The target is a DUF2442 domain-containing protein from Pseudomonadota.

Target sequence: MFPDVIAVETLPDYCLLLTFANNEQKRFDMKPYLHATVFQPLKDPNIFNRAHVDYGTVAWSDDIDIAPETLYSLSV

Starting binder: MRVIFVSFGLEEMIESIAKRAIEILKDGRNEVIILIYNPKEEDVEKFMKRLKELMDVSLEKEVKEGFVRVTIRR

Structure prediction before any mutation:
């Protein structure tokens, strides 16, 4: 069972500070994933900084989001 | 209209991702697209079977180099 994301804060160097519904707080480094075509717009800091919670996960737009299961599994 | 939901793997996440996709469709969206990086083929098959069990949906699978795209339509 994977918890929803309930809060996100952007950090320098393409990192996210995530708070999950189970009260865990974790850091996620986006840099390794920016080469994926869907995430390439996030290289623009003005777009990356729009990170917000939607559907229990992090979204940057209607077209750019990431599964909260992936965030939970790969965050530290 | 649509939501793109990127996953890096499916293994233990099949049930959770499938339920979330269906929830999005029930919330009024017509289409959910899941991009799954480096999945095992057997897990993609289990995922698609689970989607059909949860809701009567139309499924399209496109196998790409390094990832699979699953399109789910109400």
């Amino acid at each position: 069972m994977f918890p929803d994301v309930i809060a996100v804060e952007t950090l320098p160097d393409y990192c996210l500070l995530l708070t999950f519904a189970n009260n865990e707080q974790k850091r996620f480094d986006m840099k390794p994933y920016l080469h994926a075509t869907v995430f390439q717009p996030l290289k623009d800091p003005n777009i990356f900084n729009r990170a917000h919670v939607d559907y229990g996960t992090v979204a940057w737009s209607d077209d750019i989001d990431i599964a909260p299961e992936t965030l939970y599994s790969l965050s530290v | 209209m649509r939501v793109i939901f990127v996953s890096f793997g499916l293994e233990e996440m099949i049930e959770s991702i499938a339920k979330r996709a269906i929830e999005i469709l029930k919330d009024g969206r017509n289409e959910v697209i899941i991009l799954i990086y480096n999945p095992k083929e057997e897990d993609v098959e289990k995922f698609m079977k689970r989607l059909k069990e949860l809701m009567d949906v139309s499924l399209e699978k496109e196998v790409k180099e390094g990832f699979v795209r699953v399109t789910i339509r109400r």

All structures and effects described here come from prediction and may not reflect real binding.

## Step 1: G9→I

Problem: The binder's loop residue G9 has no steady target contact. Is predicted binding weaker or stronger with G9→I?

Solution: Stronger, and this becomes the parent sequence. I9 makes no steady contact either, but binder V3 and F5 gain backbone hydrogen bonds with target D63 and D65, while binder R20 leaves target D4. The effect seems indirect, perhaps from a stiffer loop.

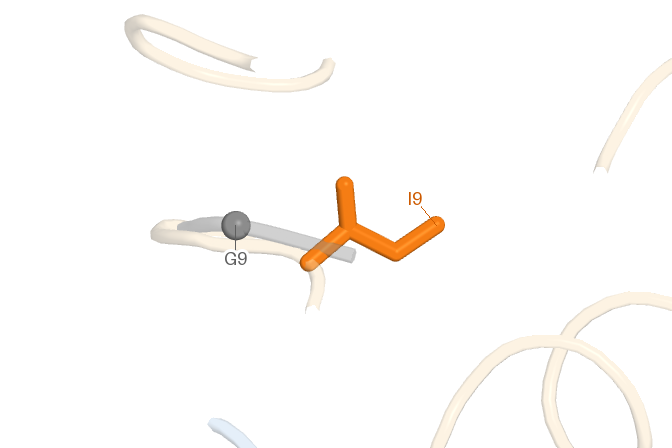
G9→I, with the old binder laid onto the new pose, the old side chain gray, the new one orange and no target residue (blue in these close-ups) near enough to draw. Only one of the repeated predictions is pictured each time, with dashes for its possible hydrogen bonds; only those that persist from model to model count as bonds in the text.

## Step 2: S7→D

Problem: Binder S7, in the same loop, hydrogen-bonds to target T70 through side chain and backbone. Is S7→D expected to be favourable?

Solution: Yes, highly favourable in the prediction, and it is carried forward. D7 keeps the backbone bond, moves its side-chain bond to target Y33, and packs against Y33, T70 and L74. The carboxylate probably makes a good acceptor for the tyrosine hydroxyl.

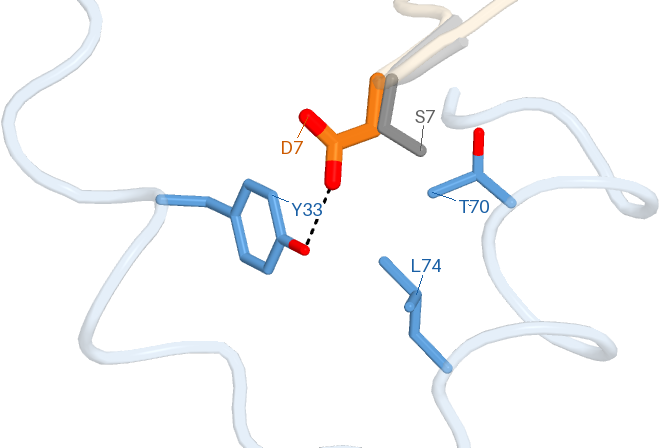
S7→D with target Y33, T70 and L74.

## Step 3: I4→A

Problem: On the binder's first strand, I4 rests against target D65. Is I4→A predicted to strengthen or weaken binding?

Solution: To weaken it greatly. A4 makes a backbone hydrogen bond to D65, but binder R2 and V3 lose contacts with target D62 and D63. Isoleucine's bulk and preference for strands may hold this segment in place.

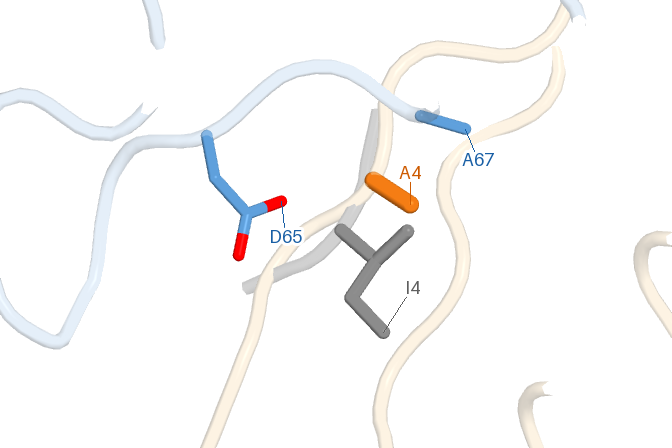
I4→A with target D65 and A67.

## Step 4: I17→L

Problem: I17, on the binder's first helix, packs against target E69. Is I17→L a predicted upgrade or downgrade?

Solution: A downgrade. L17 only grazes E69. The two side chains are the same size, so the position of the branch probably matters.

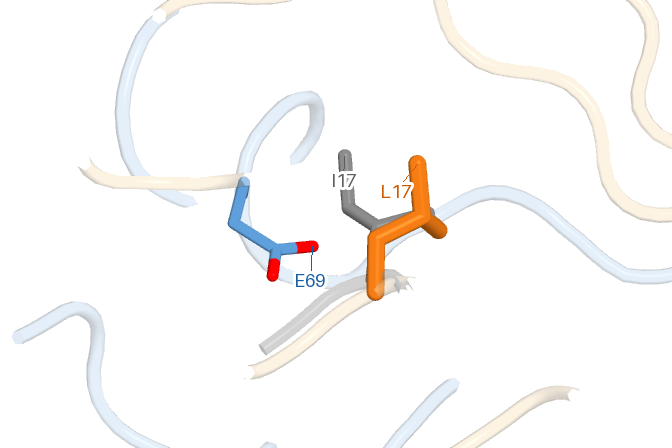
I17→L with target E69.

## Step 5: E23→M

Problem: Further along that helix, E23 lies against target Y55. Is the E23→M variant expected to bind more tightly than the parent sequence?

Solution: Yes, predicted binding is tighter, and M23 joins the parent sequence. It also lies against Y55, where a flexible nonpolar chain likely suits the aromatic ring better than a carboxylate.

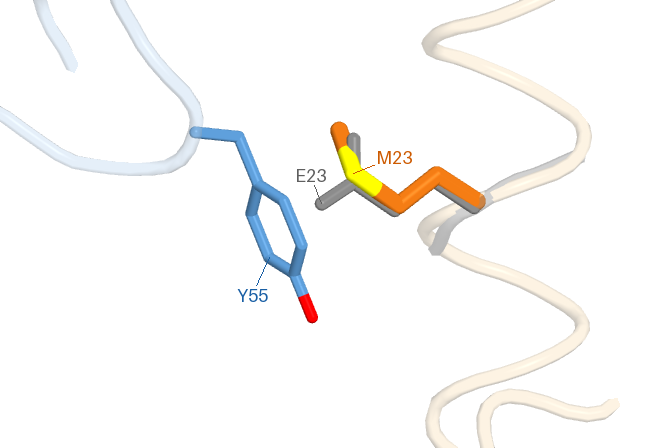
E23→M with target Y55.

## Step 6: D7→G

Problem: Binder D7 hydrogen-bonds to target Y33 and T70 and touches L74. Weaker or stronger in the model: D7→G?

Solution: Much weaker. Only the backbone bond to T70 survives, suggesting that the aspartate side chain supplies much of this position's value.

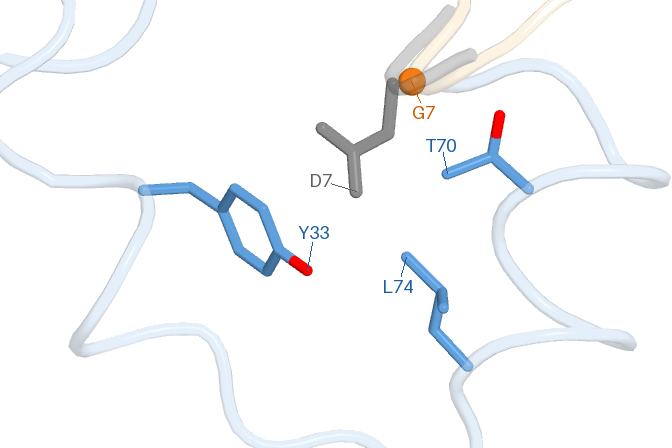
D7→G with target Y33, T70 and L74.

## Step 7: M1→G

Problem: The binder's first residue, M1, just brushes target D63. Does the prediction count M1→G as a favourable change?

Solution: No, it is strongly unfavourable, and the binder can no longer be placed with confidence. The loss of so faint a contact does not explain this.

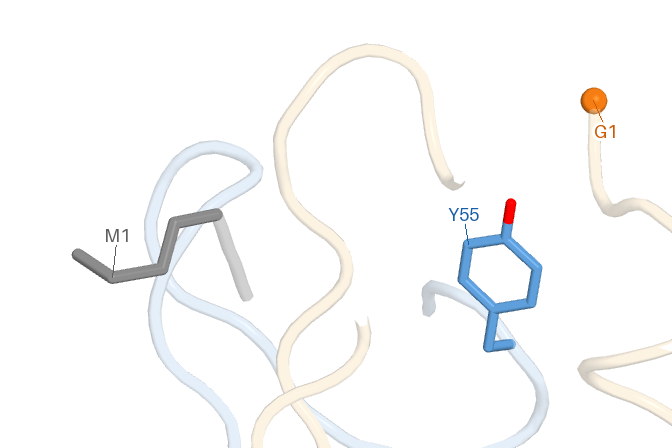
M1→G, laid onto the parent sequence's pose, with target Y55.

## Step 8: L35→V

Problem: L35, on the binder's second strand, packs against target V38. Should we expect L35→V to strengthen or weaken binding?

Solution: It is predicted to weaken it. V35 has no steady target contact, presumably because it is too short to reach its hydrophobic partner.

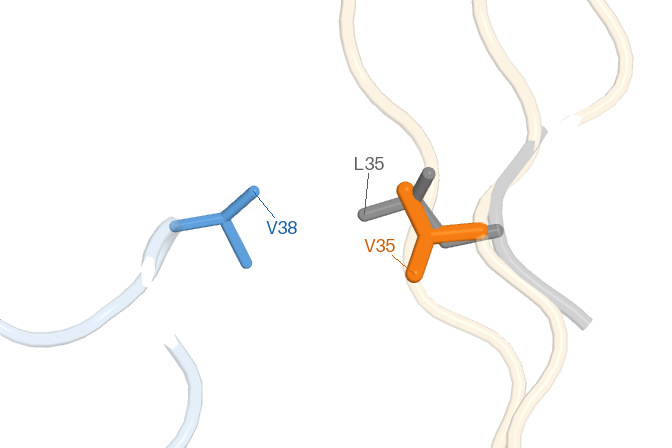
L35→V with target V38.

## Step 9: E12→D

Problem: E12, on the binder's first helix, leans on target F2. For modelled binding, is E12→D an upgrade or a downgrade?

Solution: A downgrade. D12 still touches F2, but binder D7 loses its packing against target T70, and binder F8 leaves target S73. Aspartate is shorter and less suited to helices, which may shift the adjoining loop.

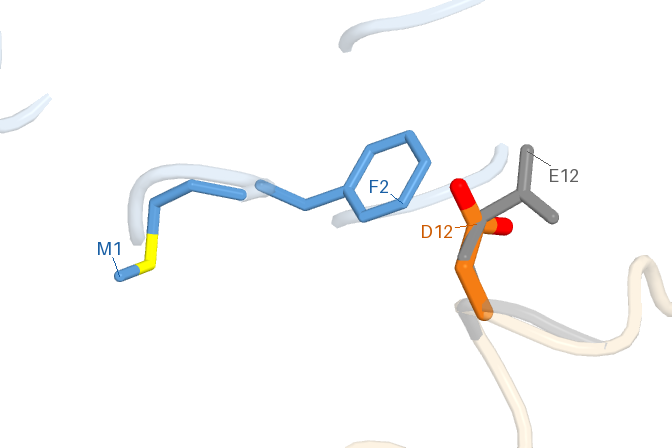
E12→D with target M1 and F2.

## Step 10: M23→R

Problem: Binder M23 sits against target Y55. Does M23→R give tighter predicted binding than the parent sequence?

Solution: No, it is predicted to be weaker. R23 still meets Y55, so the contacts alone do not explain the drop. Methionine outperforms both glutamate and arginine, hinting that this spot prefers an uncharged chain.

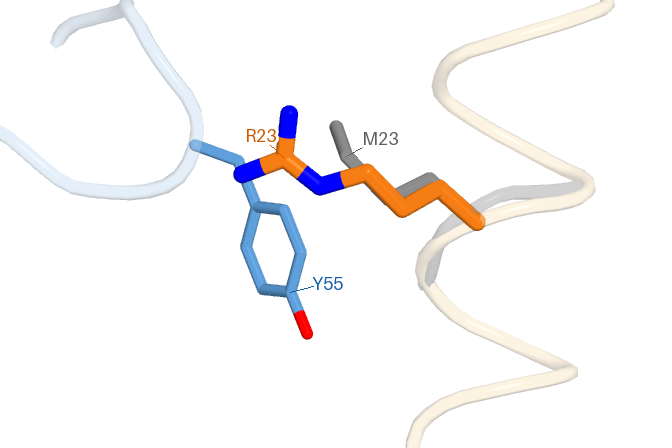
M23→R with target Y55.

## Step 11: D7→Y

Problem: Binder D7 nestles among target Y33, T70 and L74. Is computed binding weaker or stronger with D7→Y?

Solution: Far weaker, with no reliable placement of the binder. The ring is probably too large for this site. Aspartate, compact yet able to bond to Y33, fares better than serine, glycine or tyrosine.

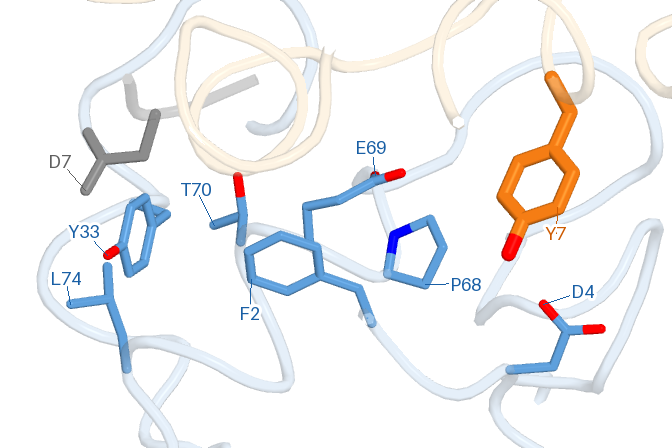
D7→Y, laid onto the parent sequence's pose, with nearby target residues including Y33, T70 and L74.

## Step 12: R20→K

Problem: R20, on the binder's first helix, packs against target Y55 and forms a salt bridge with D65. Would R20→K be favourable for predicted binding?

Solution: No, very unfavourable. K20 pairs with target D4 instead, bonds to the Y55 backbone and touches T57 and P68, while binder R2 loses contacts with target D62 and D63. Arginine's longer reach and broad charged tip may be needed to engage D65.

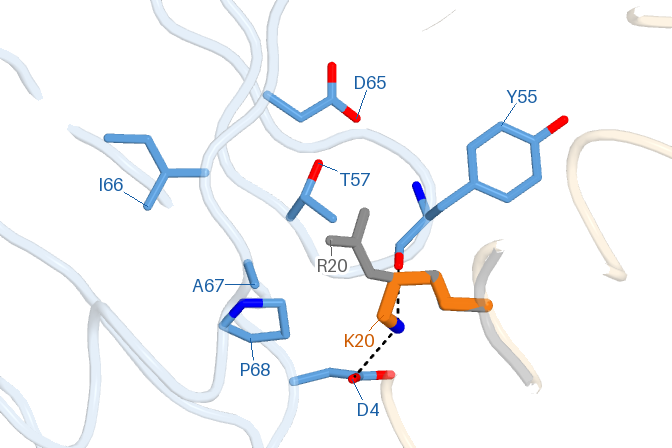
R20→K with surrounding target residues including D4, Y55 and D65.

## Step 13: R2→K

Problem: On the binder's first strand, R2 forms salt bridges with target D54 and D65, bonds to the D62 backbone, and packs against D63 and D65. Is R2→K predicted to strengthen or weaken binding?

Solution: To weaken it sharply. K2 keeps the polar contacts, but packing against D65 is lost at binder positions 2 and 4, and binder V3 leaves target V38. Charge alone seems insufficient, and arginine's flat guanidinium group may seat the strand better.

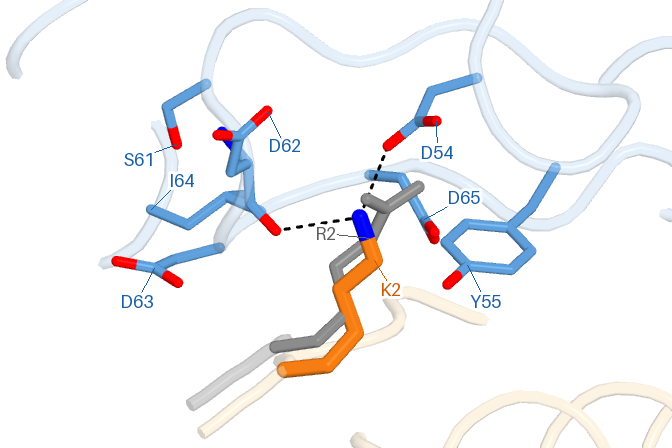
R2→K with target residues including D54, D62, D63 and D65.

## Step 14: V70→I

Problem: V70, on the binder's fourth strand, has no steady target contact. Is V70→I an upgrade or a downgrade in the prediction?

Solution: Neither; it is a sideways move, and the parent sequence keeps valine. I70 also stays off the target, which likely explains why it matters so little.

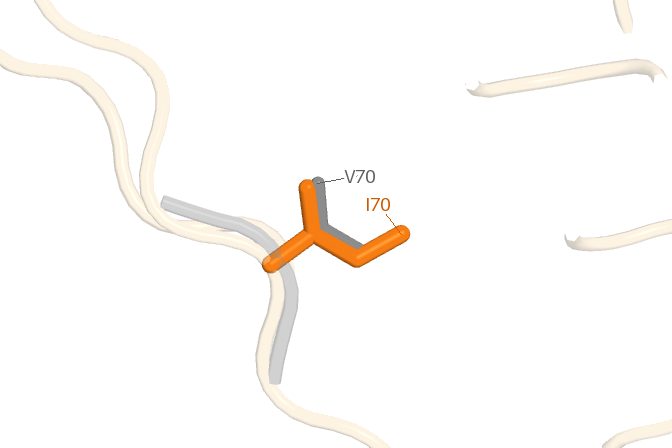
V70→I, with no target residue close enough to draw.

## Step 15: F5→T

Problem: F5, on the binder's first strand, packs against target Y33, F39 and I66, and pairs its backbone with D65 and A67. Is the F5→T variant modelled to bind more tightly than the parent sequence?

Solution: No, predicted binding is much weaker. T5 retains backbone bonds and touches F39 but loses Y33 and I66, and binder R2 and V3 shed contacts too. Threonine is probably too small and polar to fill this hydrophobic patch.

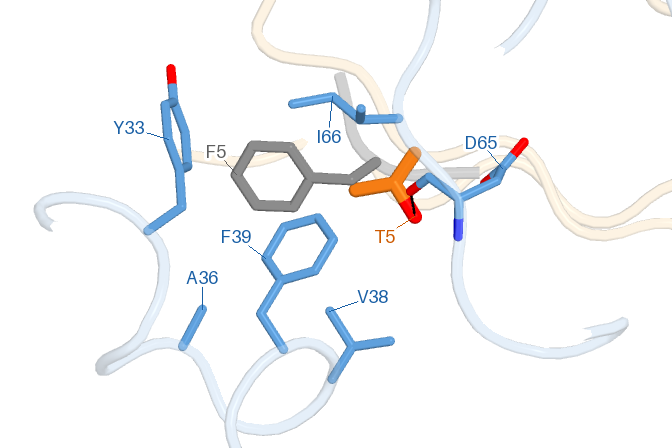
F5→T with target residues including Y33, F39 and I66.

## Step 16: R2→A

Problem: Binder R2 reaches among target D54, D62, D63 and D65. Weaker or stronger, by prediction: R2→A?

Solution: Much weaker, and the model finds no dependable arrangement for the complex. Alanine offers neither charge nor reach, so the strand probably loses an anchor in this acidic cluster.

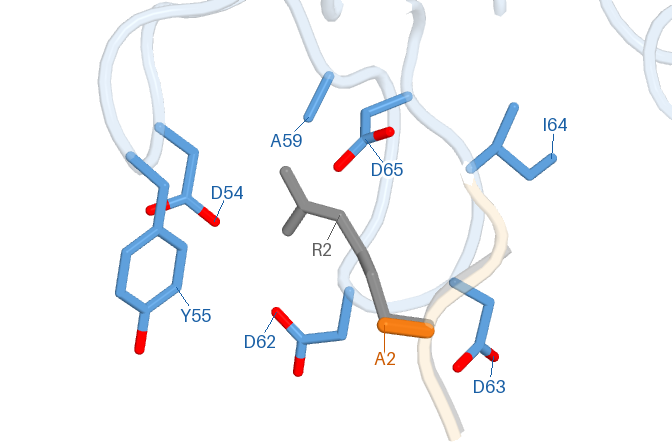
R2→A with target residues including D54, D62, D63 and D65.

## What the predictions favour

The best design carries S7→D/G9→I/E23→M. Its predicted binding is far better than that of the starting binder, and its interface is modelled with confidence.

Final binder: MRVIFVDFILEEMIESIAKRAIMILKDGRNEVIILIYNPKEEDVEKFMKRLKELMDVSLEKEVKEGFVRVTIRR

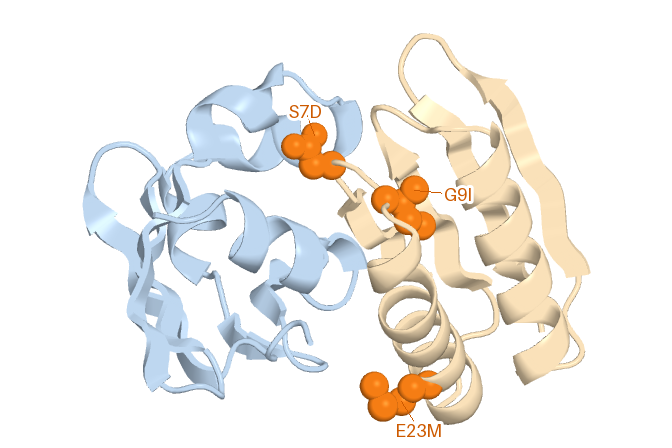
The final complex, with the target pale blue, the binder pale orange and the side chains that differ from the start as orange spheres.

The predictions favour a binder strand that pairs its backbone with target D63, D65 and A67. Along it, they prefer arginine at position 2 for the acidic cluster, isoleucine at 4, and a large hydrophobic ring at 5 against target Y33, F39 and I66. The following loop does best with aspartate at 7, bonding to target Y33, and with isoleucine rather than glycine at 9.

On the binder's helix, they favour E12 against target F2, I17 against target E69, R20 paired with target D65, and an uncharged M23 on target Y55. Binder position 35 appears to need leucine's length to reach target V38.

The changes they advise avoiding are lysine in place of R2 or R20, smaller side chains at binder positions 1, 2, 4, 5, 12 and 35, leucine at 17, a charge at 23, and either glycine or a bulky ring at 7.